Reading the interface between a helical minibinder and a plant PWI domain protein

The starting design is a 64-residue minibinder that rests two helices against its target, a PWI domain-containing protein from the flowering plants (Mesangiospermae). All structures and outcomes here reflect how a predictive model sees the interface, and none comes from an experiment.

Target sequence: MSGGFFRGTSADQDTRFSNKQAKLLKTQKFAPELEHLVDMTKVKMDVMRPWIANRVTELIGLEDEVLINFIYGLLDGKDVNGKEVQISLTGFMEKNTGKFMKELWTLLLSAQKNSSGVPQQFLDAKEEETRKKKEESDRIADEIRRTRDKESRELEQEKLKKMLASAIIWVHVLYLKTAVGRRCK

Starting binder sequence: DEIAELEEQFEEKLERYKELRARLRGDGSDEKRRRLRDKEDAMYDAIDLLRRRRRERRRRRRRR

A model of the two together, with the target as the first chain:
Amino acid sequence: MSGGFFRGTSADQDTRFSNKQAKLLKTQKFAPELEHLVDMTKVKMDVMRPWIANRVTELIGLEDEVLINFIYGLLDGKDVNGKEVQISLTGFMEKNTGKFMKELWTLLLSAQKNSSGVPQQFLDAKEEETRKKKEESDRIADEIRRTRDKESRELEQEKLKKMLASAIIWVHVLYLKTAVGRRCK
Amino acid sequence: DEIAELEEQFEEKLERYKELRARLRGDGSDEKRRRLRDKEDAMYDAIDLLRRRRRERRRRRRRR
């Protein structure tokens, strides 16, 4: 296969780089998921980009925007080869590359099967998050209601105490009027 | 344009890594120097890939 007119270096140097990639394809271990090509036109990258950025940052311990944008660029086209992507990332992600690629390809394969282009794992996680937020909102509302109910009971008890105190005073006044008015004798 | 910017960022990062590796000359830690060299090689490979994609992008635009 002659590719000489498209190379920026001598044909020997270009051949050496091509042979390096071919050798890595033969010697590296790839998770089974990478045997499948991914059609990125079927994947909603808007949801994939945040995951990729966060996961890469977690695995390498720093936010490398240049690397992250490089990964976005590698995930383009109709027949993206995960093995080639892994080889391109191995020098940057080192020991974390295999783990990252397995996770990424699992998500991409799921996403391309869904009509939404969103991995099923993301849809399941969103549903769980929504349920947890509703539970917390309900708990907070219950706590507010209990506080308001307690304050209402305390106010009602205070009103009752004042009414009873007033009634006791009135009974004493009436008793004194009755005793004085009877004149004793 | 985005590819060109990314290529430039890799080139700048590569120069910083070469500088760092030069400062570490004489360091007894061969592993640290080896890791830096591997990252430099990866950056060269990435730059070559980005240049190829820019040529392919230009060819696609001319065919339209």

From helix 1, the binder's L6, Q9 and F10 gather around the target's V66, with F10 also reaching F70 and F92. Helix 2 lays A42, M43, A46, L49 and L50 across those same two target phenylalanines. Salt bridges border this nonpolar patch: binder K13 pairs with target D64, binder R35 and K39 with target E94, and binder D45 with target K20. The binder's K39 and R53 also hydrogen-bond to the target backbone, at F92 and G73 respectively. Edits always refer to binder residues, and each variant is built on the best design so far and compared with it.

1. The first variant combines M43Q and A46V in helix 2, where M43 lies against the target's F92 and A46 against its F70 and F92. The calculation strongly disfavors the pair, and no reliable binding pose emerges. Valine's branched side chain may crowd the two rings, or glutamine's amide may be awkward to bury; the variant cannot separate these explanations.

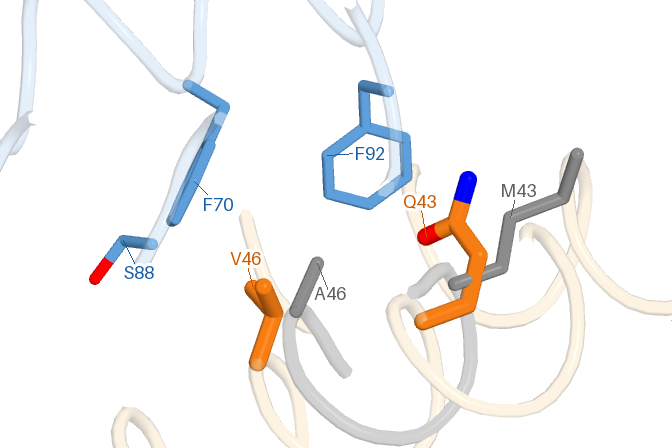
A46V and M43Q near target F70, S88 and F92, with old side chains in gray, new ones in orange and target residues in blue. These views use one predicted model apiece and draw its polar contacts as dashes; a bond that most other predictions lack is treated as absent in the text.

2. Next come L6W and A42L. L6 contacts the target's V66, N69 and F70, while A42 sits against its G91 and F92. This variant ranks far worse, and the model cannot place it with confidence. Both edits add bulk where the partners already meet, so crowding at either site is plausible.

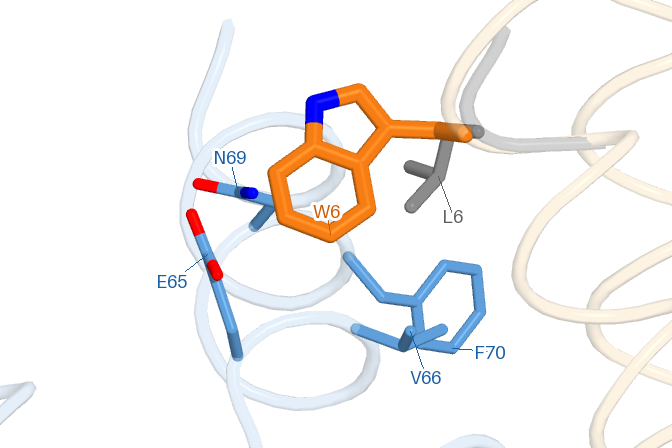
L6W laid onto the earlier design's pose, beside target E65, V66, N69 and F70.

3. L6I and A42R alter the same positions, the leucine by target V66 and the alanine by target G91. A large loss of affinity is expected, and the pose is again uncertain. Isoleucine has leucine's volume but branches nearer the backbone, while arginine is far longer than alanine and charged. Either could spoil a close fit.

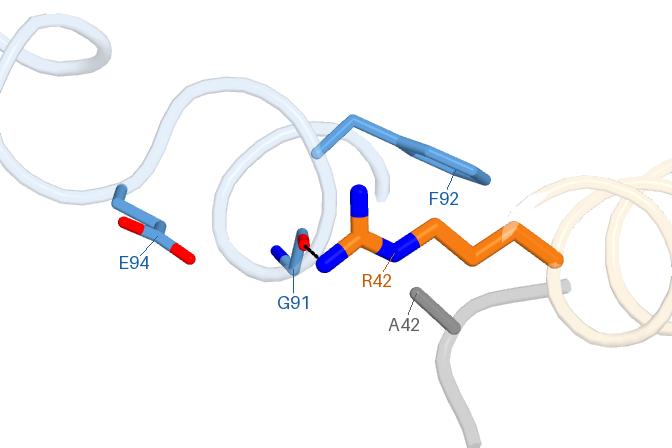
A42R with target G91, F92 and E94.

4. E40I changes a residue with no consistent target contact, and L49I changes one that leans on the target's F70. The variant ranks better and becomes the best design so far, so both edits carry forward. I49 still meets F70, I40 makes no lasting contact, and the binder shifts its pose. The reshaped side chain at 49 may seat helix 2 more comfortably, but the contacts do not show which edit helps.

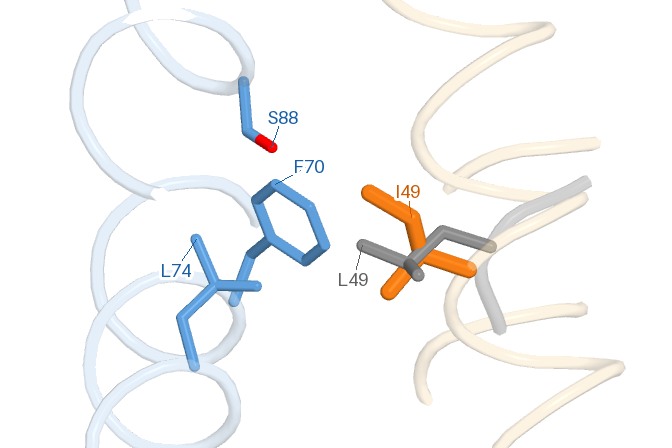
L49I among target F70, L74 and S88.

5. K13Y replaces the lysine paired with the target's D64, and D48Q changes a residue that does not regularly touch the target. The result is heavily disfavored by the calculation, leaving no dependable pose to inspect. Tyrosine cannot supply the positive charge for a salt bridge, which makes K13Y the likelier cause, though it is not tested alone.

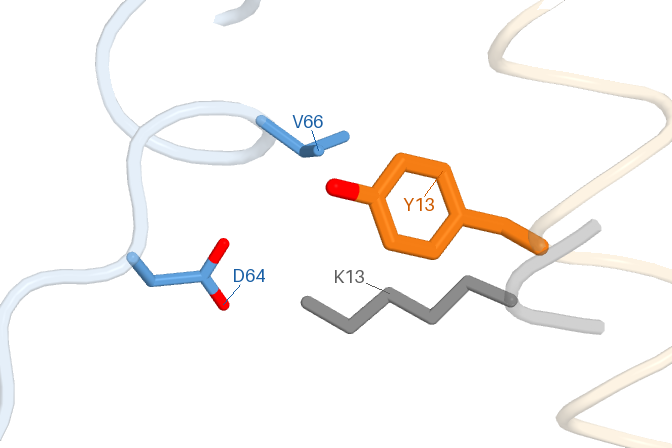
K13Y laid onto the earlier design's pose, with target D64 and V66.

6. L6A shortens the leucine lying on the target's V66, N69 and F70, and R54Y alters a position without a stable contact. Together they rank much worse and yield no trustworthy placement. Alanine probably leaves part of the nonpolar surface uncovered. Larger, smaller and reshaped side chains at 6 have now all accompanied steep drops, suggesting a specific fit for leucine, although each came with a second edit.

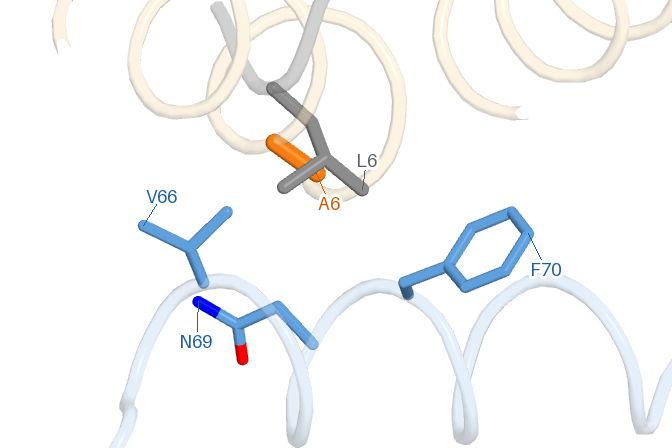
L6A beside target V66, N69 and F70.

7. R53V and R58F exchange two arginines. R53 hydrogen-bonds to the backbone of the target's G73, whereas R58 has no regular partner. The edits are expected to reduce affinity. Neither new residue holds a target contact, the pose moves, and binder R52 picks up a salt bridge to target D14. Valine's side chain cannot donate a hydrogen bond, and the new bridge apparently fails to compensate.

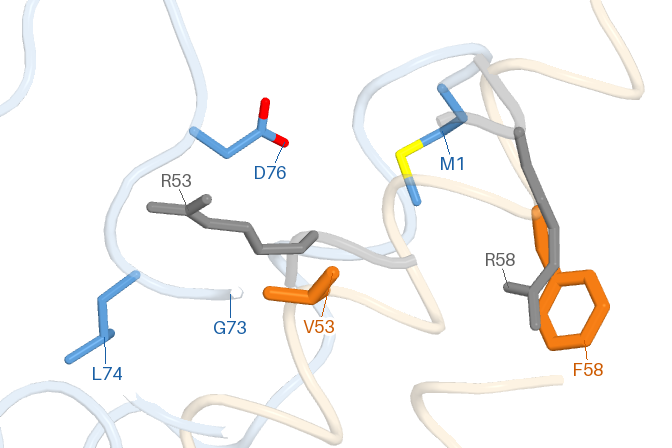
R53V and R58F, with target M1, G73, L74 and D76.

8. D45E lengthens the acid paired with the target's K20, and L50Q puts an amide in place of a leucine resting on its F70. The calculation disfavors this variant. E45 lies against target Q21 instead of bridging to K20, and Q50 only grazes F70. Binder K13 gains contact with target V66, while binder R53 touches G73 but loses its hydrogen bond. Keeping a charge evidently need not keep a salt bridge, and thinner cover for F70 may add to the cost.

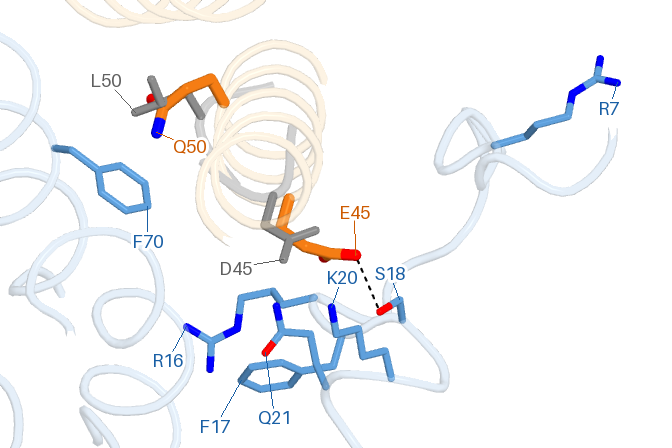
D45E and L50Q, with target residues including F17, K20, Q21 and F70.

9. D41E modifies a residue that just brushes the target's K20, and D48G one with no persistent contact. The ranking is essentially unchanged, and the edits are not kept. Neither E41 nor G48 engages the target, so both positions seem peripheral. That position 48 accepts even glycine also points toward K13Y as the trouble in variant 5.

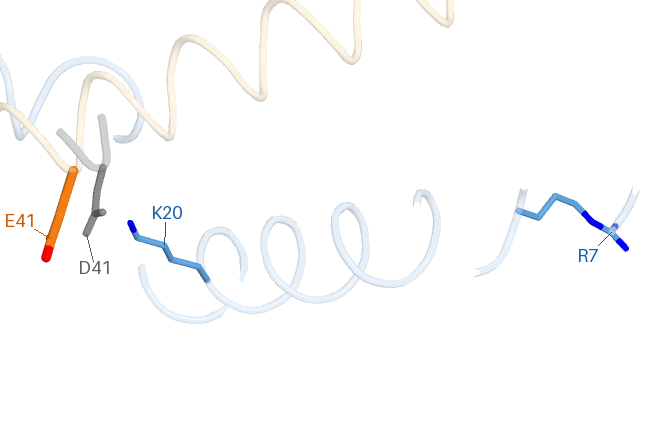
D41E near target R7 and K20.

10. K13R swaps the basic residue facing the target's D64, alongside R55T at a position with no steady partner. Predicted affinity stays about level, so the best design so far stands. R13 preserves the salt bridge and also touches target V66, while T55 remains out of contact. Set beside the tyrosine variant, this suggests that positive charge matters more here than the exact side chain.

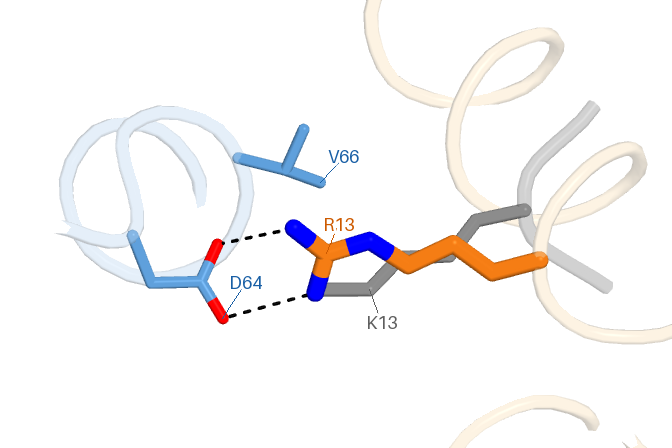
K13R with target D64 and V66.

11. F10M and M43S both lie in the central patch, where F10 contacts the target's V66, F70 and F92, and M43 its F92. The pair is favored by the calculation and joins the best design so far. M10 and S43 retain those partners. Binder K13 now also lies against target V66 and F92, and binder R35 against E94, although binder L6 loses touch with F70. A flexible methionine and a small serine may let the helices settle around F92, but neither edit can be credited alone.

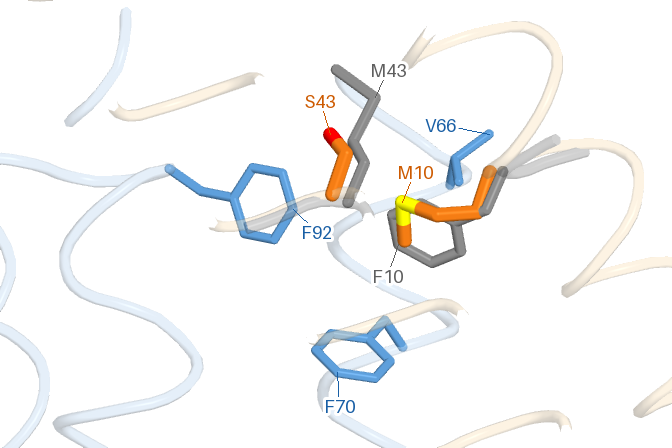
F10M and M43S against target V66, F70 and F92.

12. A42G removes the methyl group lying on the target's G91 and F92, and D45L removes the charge paired with its K20. Affinity is predicted to fall sharply. The binder shifts, G42 scarcely reaches target S88, and L45 nestles among target F17, Q21, I87 and S88. Binder D41 takes over the bridge to K20 and binder Y44 meets F17, but binder K39 loses its backbone hydrogen bond. The new contacts seem a poor trade for the original seating, and glycine may also destabilize the helix.

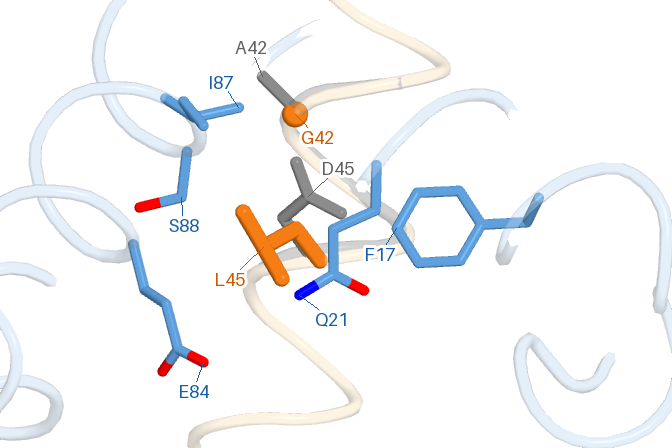
D45L and A42G, with the old binder laid onto the new pose, near target F17, Q21, E84, I87 and S88.

13. E19A changes a helix 1 residue with no regular target partner, and D38N neutralizes one that lightly touches the target's G91. The calculation shows no clear preference, and neither edit is retained. A19 makes no steady contact, while N38 skims target G91 and E94. Binder R52 gains contact with target F17, but the bridge from binder R35 to E94 and the backbone hydrogen bond from binder K39 both disappear. These polar links may therefore contribute only modestly.

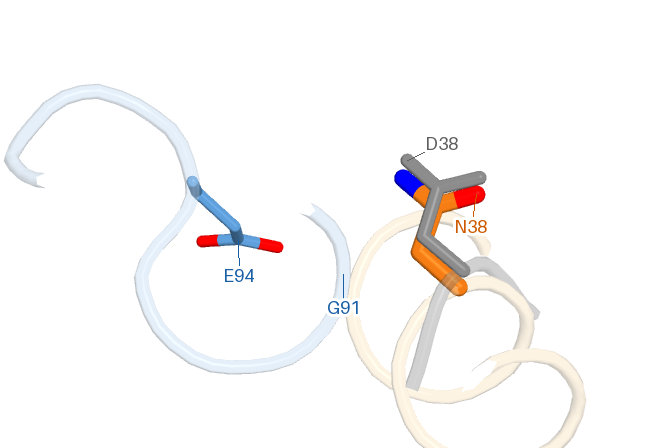
D38N beside target G91 and E94.

14. D38N, at the edge of the target's G91, is now paired with R53K. In the best design so far, R53 bonds to the target's G73 backbone and rests on its L74. The variant ranks about the same and is set aside. N38 still only brushes G91, and binder K39 again loses its hydrogen bond. K53 keeps the bond to G73 without the L74 contact, so a long hydrogen-bond donor may be what this position needs.

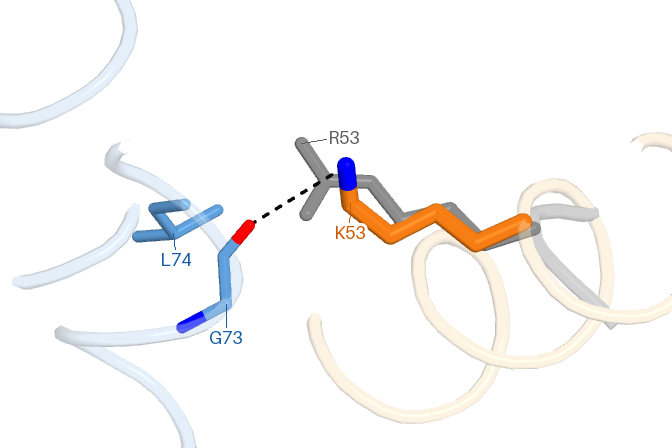
R53K with target G73 and L74.

15. L6F and Q9F introduce two aromatic rings into helix 1, where L6 touches the target's V66 and N69, and Q9 its V66. The variant ranks far worse, with no convincing pose. Two bulky rings one turn apart may not fit around V66, in keeping with the earlier hints that position 6 prefers leucine's shape.

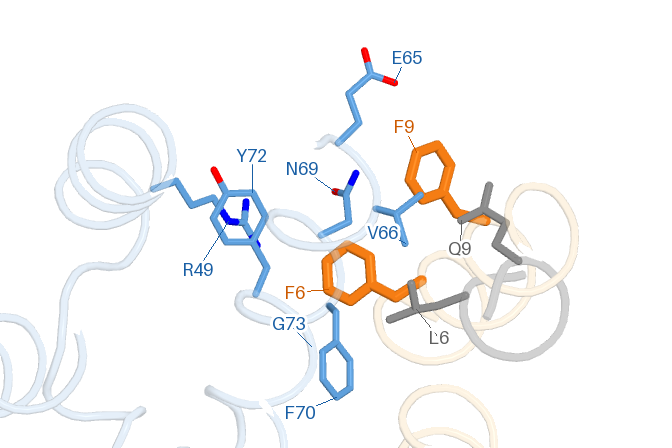
L6F and Q9F, with target residues including V66, N69 and F70.

16. A46L enlarges the alanine against the target's F70 and F92, while R53F replaces the arginine at its G73 and L74. These edits are expected to reduce affinity greatly, and the model settles on no clear arrangement. Leucine may overfill position 46, as valine may have, and a phenyl ring cannot supply the hydrogen bond to G73. Either could be responsible.

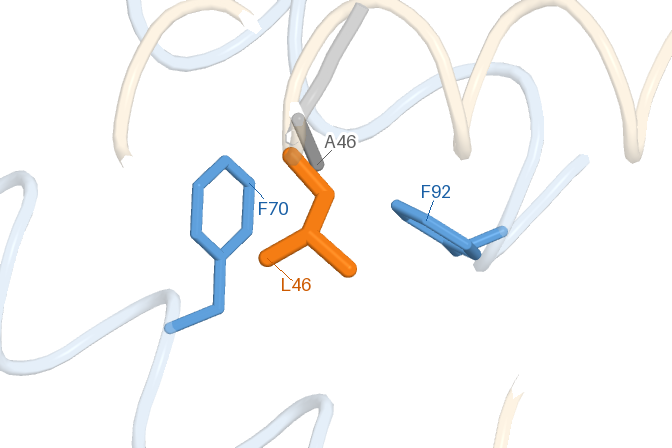
A46L laid onto the earlier design's pose, with target F70 and F92.

The overall best design is variant 11, carrying F10M, E40I, M43S and L49I. It ranks far better than the start, and its interface is predicted with confidence.

Final binder sequence: DEIAELEEQMEEKLERYKELRARLRGDGSDEKRRRLRDKIDASYDAIDILRRRRRERRRRRRRR

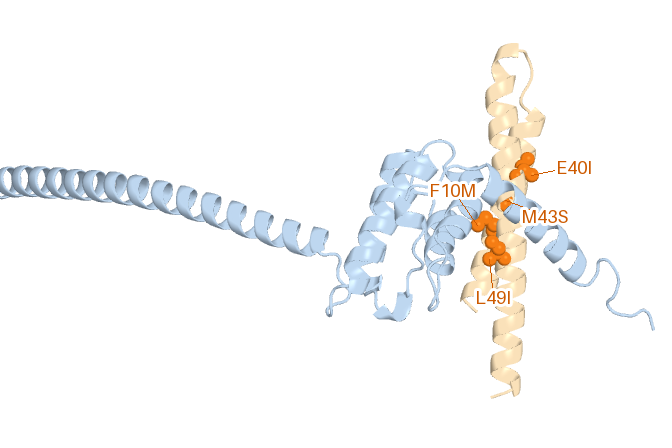
The whole final complex, with the target in pale blue, the binder in pale orange and the side chains that differ from the start as orange spheres.

For this target, the predictions favor a closely fitted nonpolar cover over its V66, F70 and F92. On the binder, that means leucine at 6, methionine at 10, isoleucine at 49 and leucine at 50, with Q9 beside target V66. Small side chains suit the closest approach, with alanine at 42 and 46 and serine at 43. Around the rim, the predictions favor lysine or arginine at 13 for target D64, aspartate at 45 for target K20, and arginine or lysine at 53 for the target's G73 backbone. Binder R35 and K39 complement target E94, though some of their links appear dispensable.

The calculations argue against replacing L6, enlarging A42 or A46, putting glycine at 42, or removing the charge at 13, 45 or 53. Because every variant carries two edits, these preferences remain inferences about individual positions.